Side-chain substitutions in a minibinder against a RelE/ParE family toxin

The target is a RelE/ParE family toxin of a type II toxin-antitoxin system from Comamonadaceae, or possibly one domain of it, with the sequence: MPCHVTWRPHALEQLAELVERIAAHDFAAARRLHDDLWQAPDPLTKDPMVVHKPSPFVEGQREIVVRPAYIVLYELDEVTKTATVTAVYHARQQRP

The starting design is a 69-residue minibinder: MSIKEYIKLYLKENLGLEFDFSKFEFPDRPEIFDTLEAIYLYLKEKGIDDEEREEFFKEIFKKIYKELP

Here is the predicted structure of the unmutated complex.
């Protein structure tokens, strides 16, 4: 059964921080990054065969790799079929 | 206060600018990015420096993402 996706406030703050730093210098690149990160969990809503690796740093969470350096973390609640995005960050700059 | 009104106030009070919003709508996130791109180009045309543009987008994106479901 497909999942419903929600975003924790902290994850939204992290996404905003990544996007705003680029937007002042190259808005088109910032828009593309926003779209890539925002849409990263969308396959969870459509395809029950989607597989993401467990996070090496946060127990119980999985990671989506975007543009090899960006990480979207989420936790999956199998009872409610809800994927909650908990963090968004650049792998070399910041961790959850 | 709506995101449109917040942006209008910010531009006027902090940057001394007025932007023509008549061609833009603020219904959903995708369309807000079209408007924000137009504002970005406007700020560059007016010579607003990198630091002031960074502060503008920092404040605007904080409000945009906090108001999403």
């Amino acid at each position: 059964m497909p999942c419903h996706v929600t975003w924790r406030p902290h994850a939204l703050e992290q996404l905003a921080e990544l996007v705003e730093r680029i937007a002042a210098h190259d808005f088109a690149a910032a828009r593309r990054l926003h779209d890539d990160l925002w849409q990263a969990p969308d396959p969870l809503t459509k395809d029950p065969m989607v597989v993401h690796k467990p996070s090496p740093f946060v127990e119980g969470q999985r990671e989506i790799v975007v543009r090899p350096a960006y990480i979207v973390l989420y936790e999956l609640d199998e009872v409610t079929k809800t994927a909650t995005v908990t963090a968004v960050y650049h792998a070399r700059q910041q961790r959850p | 206060m709506s995101i449109k009104e917040y942006i209008k106030l910010y531009l006027k009070e902090n940057l001394g600018l007025e932007f023509d919003f008549s061609k833009f709508e603020f219904p959903d996130r995708p369309e807000i990015f079209d408007t924000l791109e137009a504002i970005y180009l406007y700020l560059k045309e007016k010579g607003i420096d990198d630091e002031e543009r960074e502060e503008f987008f920092k404040e605007i994106f904080k409000k945009i993402y906090k108001e999403l479901p």

The site is mostly helical. It combines the target's nonpolar L12, L15, A16, V19, A23, A24, F27 and W38 with its polar or charged E20, H25, D26, R31, H34 and D35. The binder faces it with its second and third helices. All structures and binding effects here come from computation, not experiment. Each trial alters the baseline, meaning the best design up to that point.

Trial 1. The substitution is D50E, in the binder's third helix, where the aspartate rests against target H25. What D50E does to predicted binding is leave it about as it is. The longer glutamate only grazes target A24 and H25, and binder E54 loses its hydrogen bond to H25. These contacts seem to matter little here, and the baseline stands.

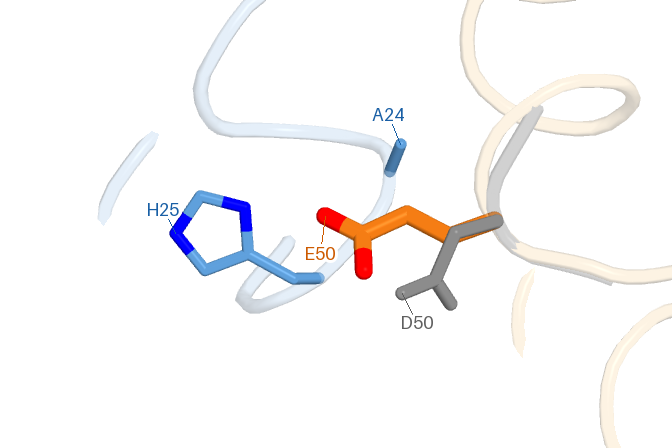
D50E beside target A24 and H25, with the old side chain in gray, the new one in orange and target residues in blue. In every panel, a dashed line is a polar contact in that particular model; the text follows the consensus of the predictions, so the two can differ.

Trial 2. F57I and Y65L alter the third helix. F57 lies against target A23, A24 and F27, while Y65 covers target L12, L15, A16 and H34 and hydrogen-bonds to that histidine. Binding-wise, the variant is predicted to be severely impaired. It has no reliable placement on the target and is dropped. Smaller aliphatic groups probably cannot cover the same surface as the rings, and leucine lacks the hydroxyl, but the two effects cannot be separated.

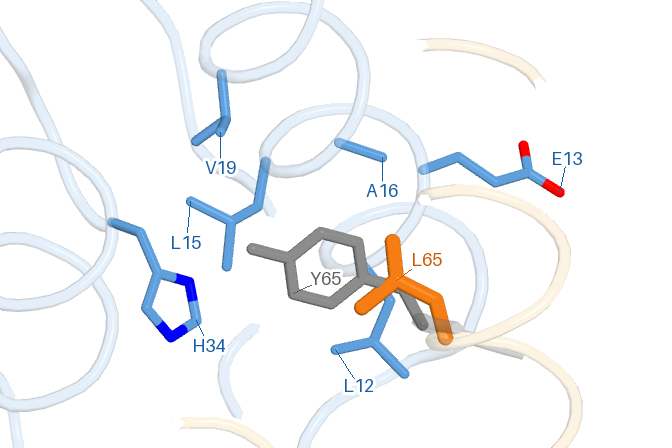
Y65L, overlaid on the earlier design's pose, near target L12, L15, A16 and H34.

Trial 3. Y40E, F61M and Y65D come together. Y40 touches target A24, H25 and F27 and hydrogen-bonds to the H25 backbone. F61 meets target V19, E20 and A23, and Y65 spans the patch from L12 to H34. The combination greatly weakens predicted binding. No dependable complex emerges, so the baseline is unchanged. Removing three rings and setting carboxylates against largely nonpolar surface is a plausible cause, since charged groups are costly to strip of water.

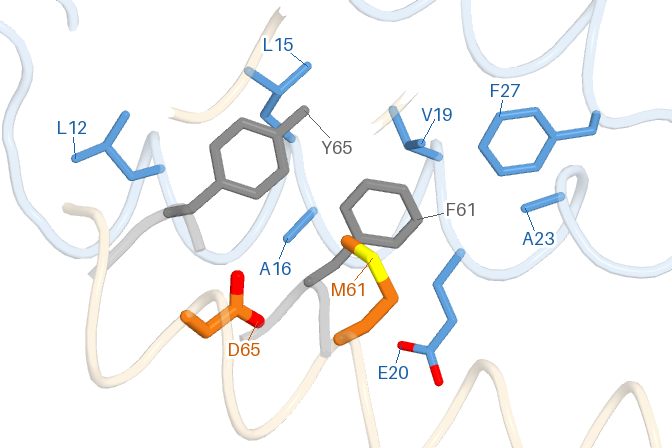
F61M and Y65D with target L12, L15, A16, V19, E20, A23 and F27.

Trial 4. P30R replaces a second-helix proline whose backbone hydrogen-bonds to target R31. What P30R does to modelled binding is strengthen it, and the variant becomes the baseline. The arginine keeps that backbone bond and adds no new contact, while binder L68 loses touch with target W38. The contacts do not explain the gain. Removing proline may let the helix settle differently, though that is conjecture.

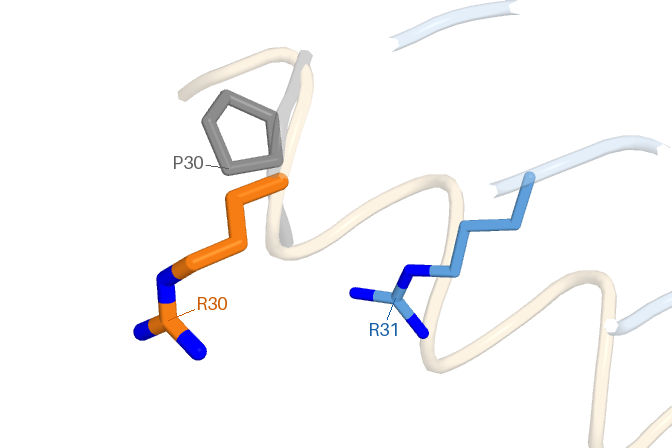
P30R next to target R31.

Trial 5. The substitutions are R29E and F57W. Binder R29 leans on target H34 and W38, and F57 on target A23, A24 and F27. Binding-wise, the variant is predicted to be improved, and both changes enter the baseline. E29 touches and hydrogen-bonds to H34, though it sits near the similarly charged target D35. W57 meets the same partners as the phenylalanine. Elsewhere, binder L68 regains W38, binder D50 leaves H25, binder E54 leaves A24, and binder R30 approaches the positive target R31. The new hydrogen bond, the broader ring or both may outweigh these drawbacks.

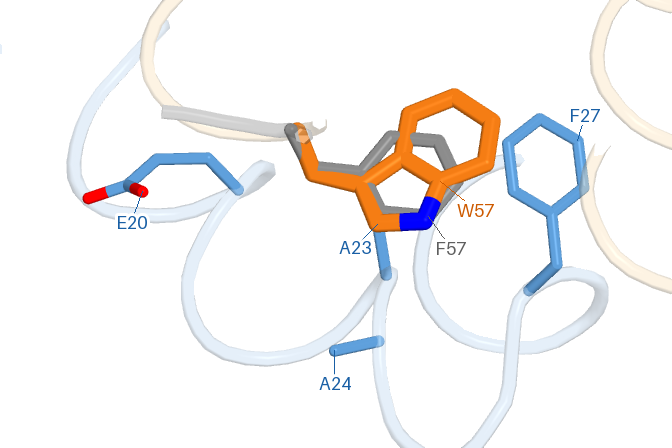
F57W among target E20, A23, A24 and F27.

Trial 6. E29D, Y40L and Y65Q alter the glutamate bonded to target H34, the tyrosine beside target A24, H25 and F27, and the tyrosine over target L15, A16 and H34. Together they sharply weaken computed binding. The position of the binder becomes uncertain, and the variant is set aside. Aspartate may be too short to reach H34, and neither leucine nor glutamine offers a flat aromatic face. Any of these could be responsible.

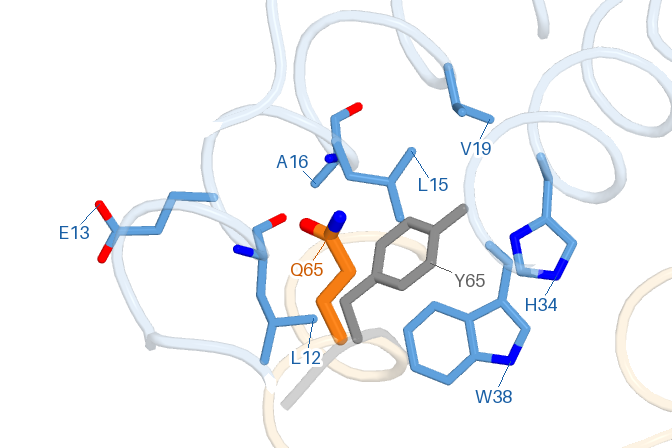
Y65Q, superimposed on the earlier design's pose, with target L15, A16, H34 and W38 among its neighbors.

Trial 7. R30F, F33L and Y40F all fall in the second helix. Binder R30 bonds through its backbone to target R31, F33 nestles against target F27, R31 and H34, and Y40 adjoins target A24, H25 and F27. What the set does to predicted binding is weaken it greatly. The model finds no convincing arrangement, and the baseline stays. Shrinking the centrally placed F33 is a reasonable suspect, but the trial does not single it out.

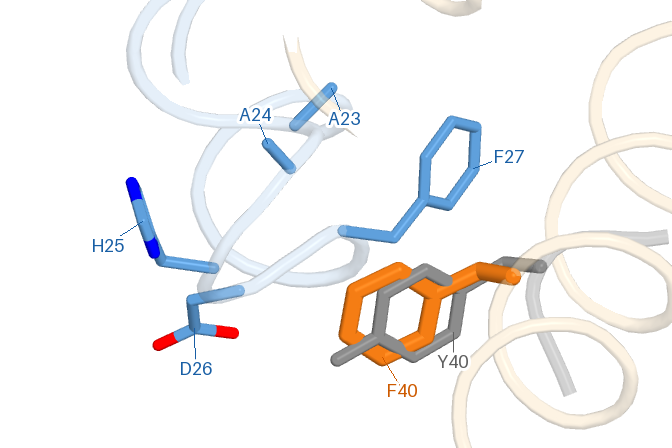
Y40F near target A23, A24, H25, D26 and F27.

Trial 8. Y40F now comes with I64L and P69A. Y40 still has its hydrogen bond to the backbone of target H25, I64 makes no lasting contact, and the terminal P69 just brushes target W38. Binding-wise, the variant is predicted to be improved, and all three substitutions join the baseline. F40 gives up the hydrogen bond but adds target A23 to the ring's partners. L64 stays off the target, while A69 reaches target L12. Binder F61 gains A16, binder Y65 gains L12, and binder R30 no longer crowds target R31.

A closer nonpolar fit probably accounts for the gain, though no one change can claim it. The hydroxyl at position 40 appears dispensable, which shifts suspicion in trial 7 toward R30F and F33L.

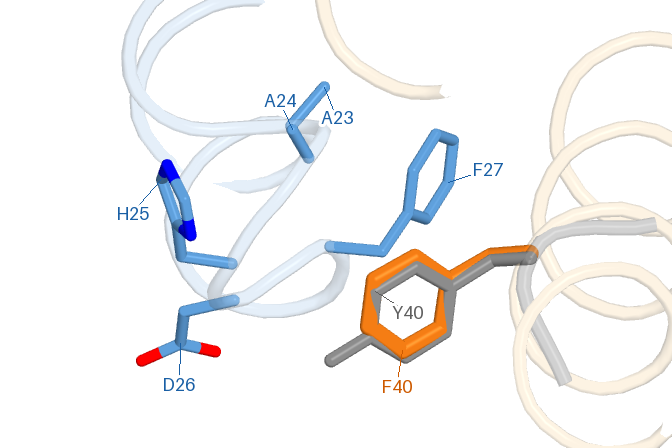
Y40F with target A23, A24, H25, D26 and F27.

Trial 9. E54L replaces a third-helix glutamate that hydrogen-bonds to target H25. E54L weakens predicted binding by a wide margin. No trustworthy pose remains, and the substitution is rejected. Leucine cannot form the hydrogen bond, but that bond also disappears in trial 1 at little cost, so its loss is a poor explanation.

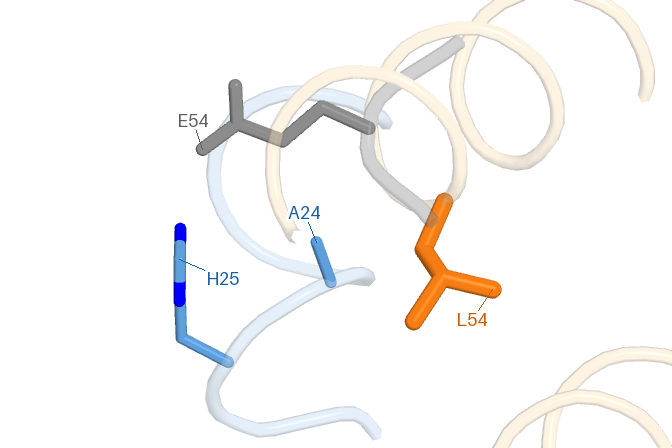
E54L, laid onto the earlier design's pose, beside target A24 and H25.

Trial 10. E29F and W57E replace the hydrogen-bonding partner of target H34 and the ring over target A23, A24 and F27. What the pair does to modelled binding is weaken it severely, so the baseline holds. F29 touches H34 without bonding to it. E57 abandons the nonpolar patch and lies against target E20, one negative charge beside another. Binder F33 gains V19, but binder F40 loses A23 and A24, and the salt bridge from binder E37 to target R31 breaks. Repulsion and lost nonpolar cover probably contribute, as may the missing bond to H34.

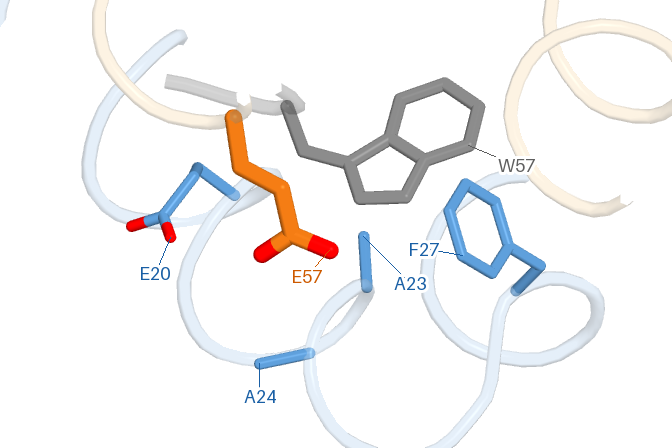
W57E near target E20, A23, A24 and F27.

Trial 11. E54L is paired with E67I. E54 hydrogen-bonds to target H25, whereas E67 has no consistent partner on the target. Binding-wise, the variant is predicted to be essentially unchanged, and the baseline is retained. L54 settles against target A24 as binder F40 loses that contact, and I67 remains clear of the target. The contacts do not explain why E54L is tolerated here and so costly alone. The need for glutamate at position 54 therefore remains in doubt.

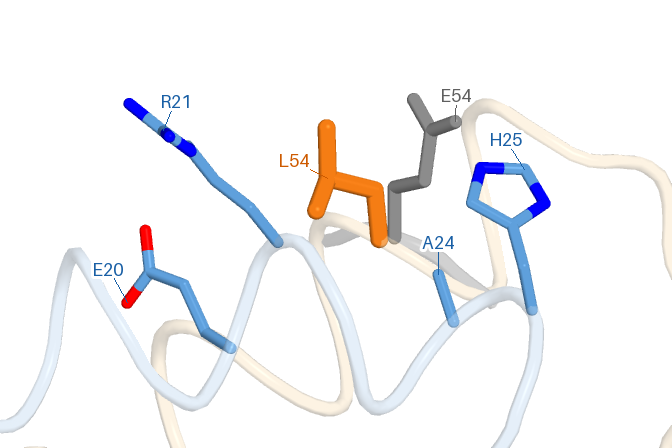
E54L with target E20, R21, A24 and H25.

Trial 12. The substitutions are E29T and K62L. E29 is bonded to target H34, and K62 only skims target A16. The pair weakens computed binding and is not kept. T29 has no persistent contact, while L62 reaches target E13. Binder D50 returns to H25, binder R53 hydrogen-bonds to the A24 backbone, and binder W57 touches E20. These additions do not rescue the variant. Threonine is probably too short to engage H34, although leucine beside the charged E13 may also be a poor match.

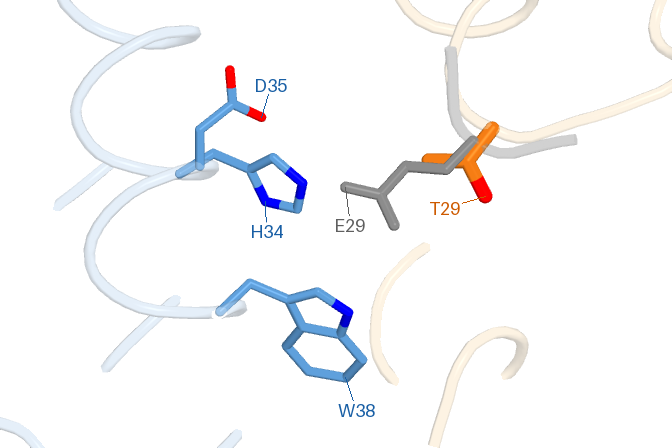
E29T near target H34, D35 and W38.

Trial 13. E29F is combined with L36Y. E29 hydrogen-bonds to target H34, and binder L36 abuts target F27. What the combination does to predicted binding is weaken it greatly, and it is discarded. Both new rings touch the old partners, but the hydrogen bond from position 29 is gone. Binder E54 gains A24, while in the same part of the binder F61 loses A16 and Y65 loses W38, and the terminal A69 leaves L12. The added bulk may shift the binder enough to loosen its far end. Both E29F variants fare badly, yet neither isolates that change.

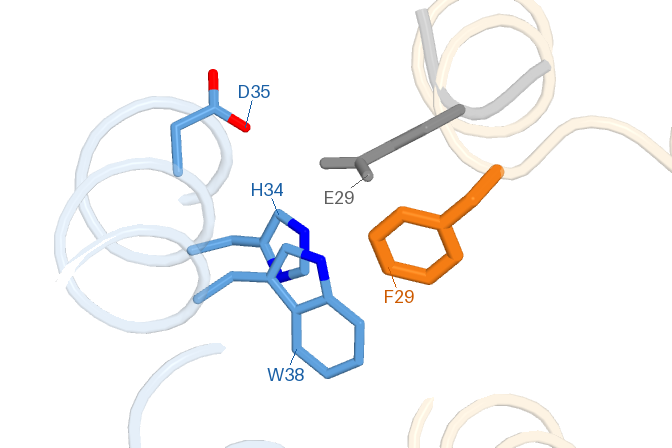
E29F beside target H34, D35 and W38.

Trial 14. L36V and L68F change the leucines that contact target F27 and W38, respectively. Binding-wise, the variant is predicted to be heavily impaired. Its docking is unresolved, and the baseline remains. Valine is shorter and less suited to a helix, while phenylalanine may crowd W38, so either could disturb the fit.

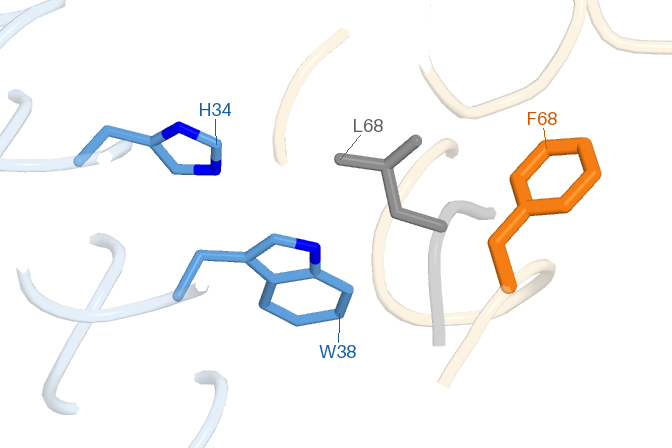
L68F with target H34 and W38.

Trial 15. S2T alters a loop residue at the binder's N-terminus that has no regular contact with the target. S2T has almost no effect on predicted binding and is not adopted. The threonine likewise stays away from the target, as suits a conservative change outside the interface.

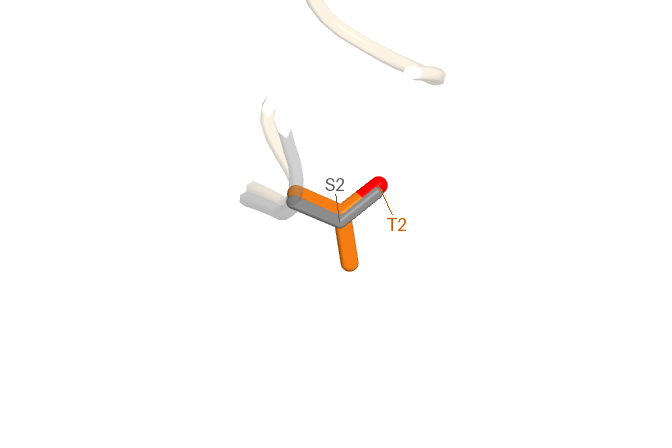
S2T, with no target residue near enough to be drawn.

Trial 16. L36A shortens the leucine that rests against target F27. What L36A does to modelled binding is weaken it, and the baseline is kept. Alanine still touches F27, and binder R53 gains a hydrogen bond to the backbone of target A24. A methyl group probably fills less of the space beside the ring. Together with the valine and tyrosine variants, which carry other changes, this suggests that leucine has a well-matched size and shape.

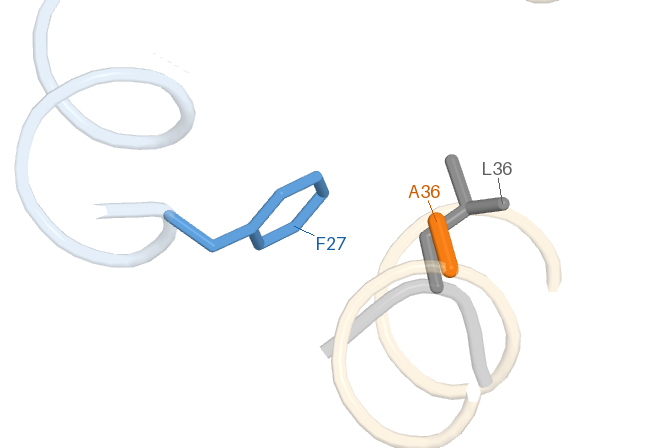
L36A against target F27.

Trial 17. E29R, R30Y and F40M replace the residue bonded to target H34, the one whose backbone bonds to target R31, and the ring over target A23, A24, H25 and F27. The combination greatly weakens predicted binding. It yields no credible complex and is dropped. Arginine occupies position 29 in the starting design, so its return alone seems unlikely to undo the pose. Tyrosine at 30 and the loss of the ring at 40 are likelier causes, though unproven.

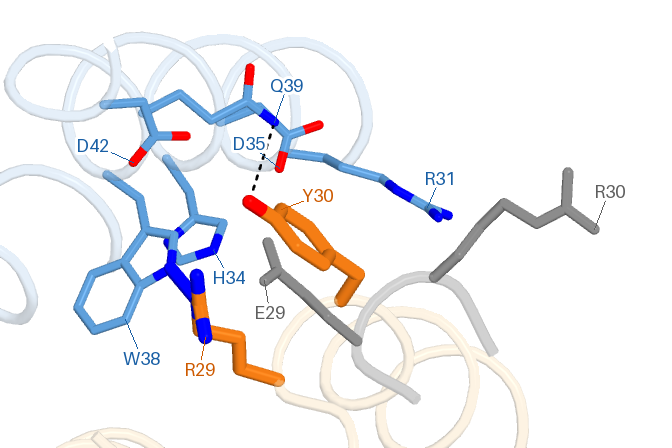
R30Y and E29R near target R31, H34, D35 and W38.

The best design overall is that of trial 8, which carries R29E, P30R, Y40F, F57W, I64L and P69A. Its predicted binding is far better than that of the start, and its interface is modelled with confidence. Its sequence is: MSIKEYIKLYLKENLGLEFDFSKFEFPDEREIFDTLEAIFLYLKEKGIDDEEREEFWKEIFKKLYKELA

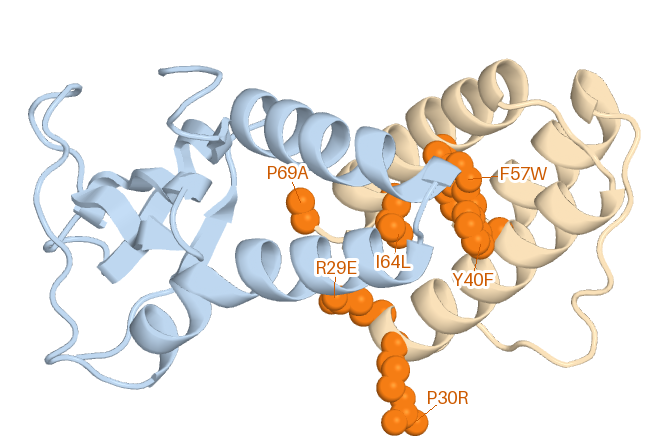
The whole final complex, with the target in pale blue, the binder in pale orange and side chains that differ from the start as orange spheres.

The predictions favor broad aromatic cover of this target's nonpolar surface. Binder F33, F40 and W57 surround target F27, with leucine preferred to alanine beside them at position 36. Binder F61 covers target A16, V19 and A23. Binder Y65 extends from target L12 to W38 and hydrogen-bonds to H34, with L68 and A69 completing that end. Every variant that trades one of these rings for a nonaromatic group is predicted to fare far worse, although always in company with other changes.

Among polar contacts, the favored design has glutamate at 29 to bond with target H34, and acidic residues at 34 and 37 to pair with target R31. Arginine is preferred to proline at 30 for reasons the contacts leave open, and glutamate at 54, facing target H25, is the cautious choice. The predictions argue against acids on the nonpolar patches or next to target E20, and against short or aromatic side chains at 29 and 36, with only L36A tested alone.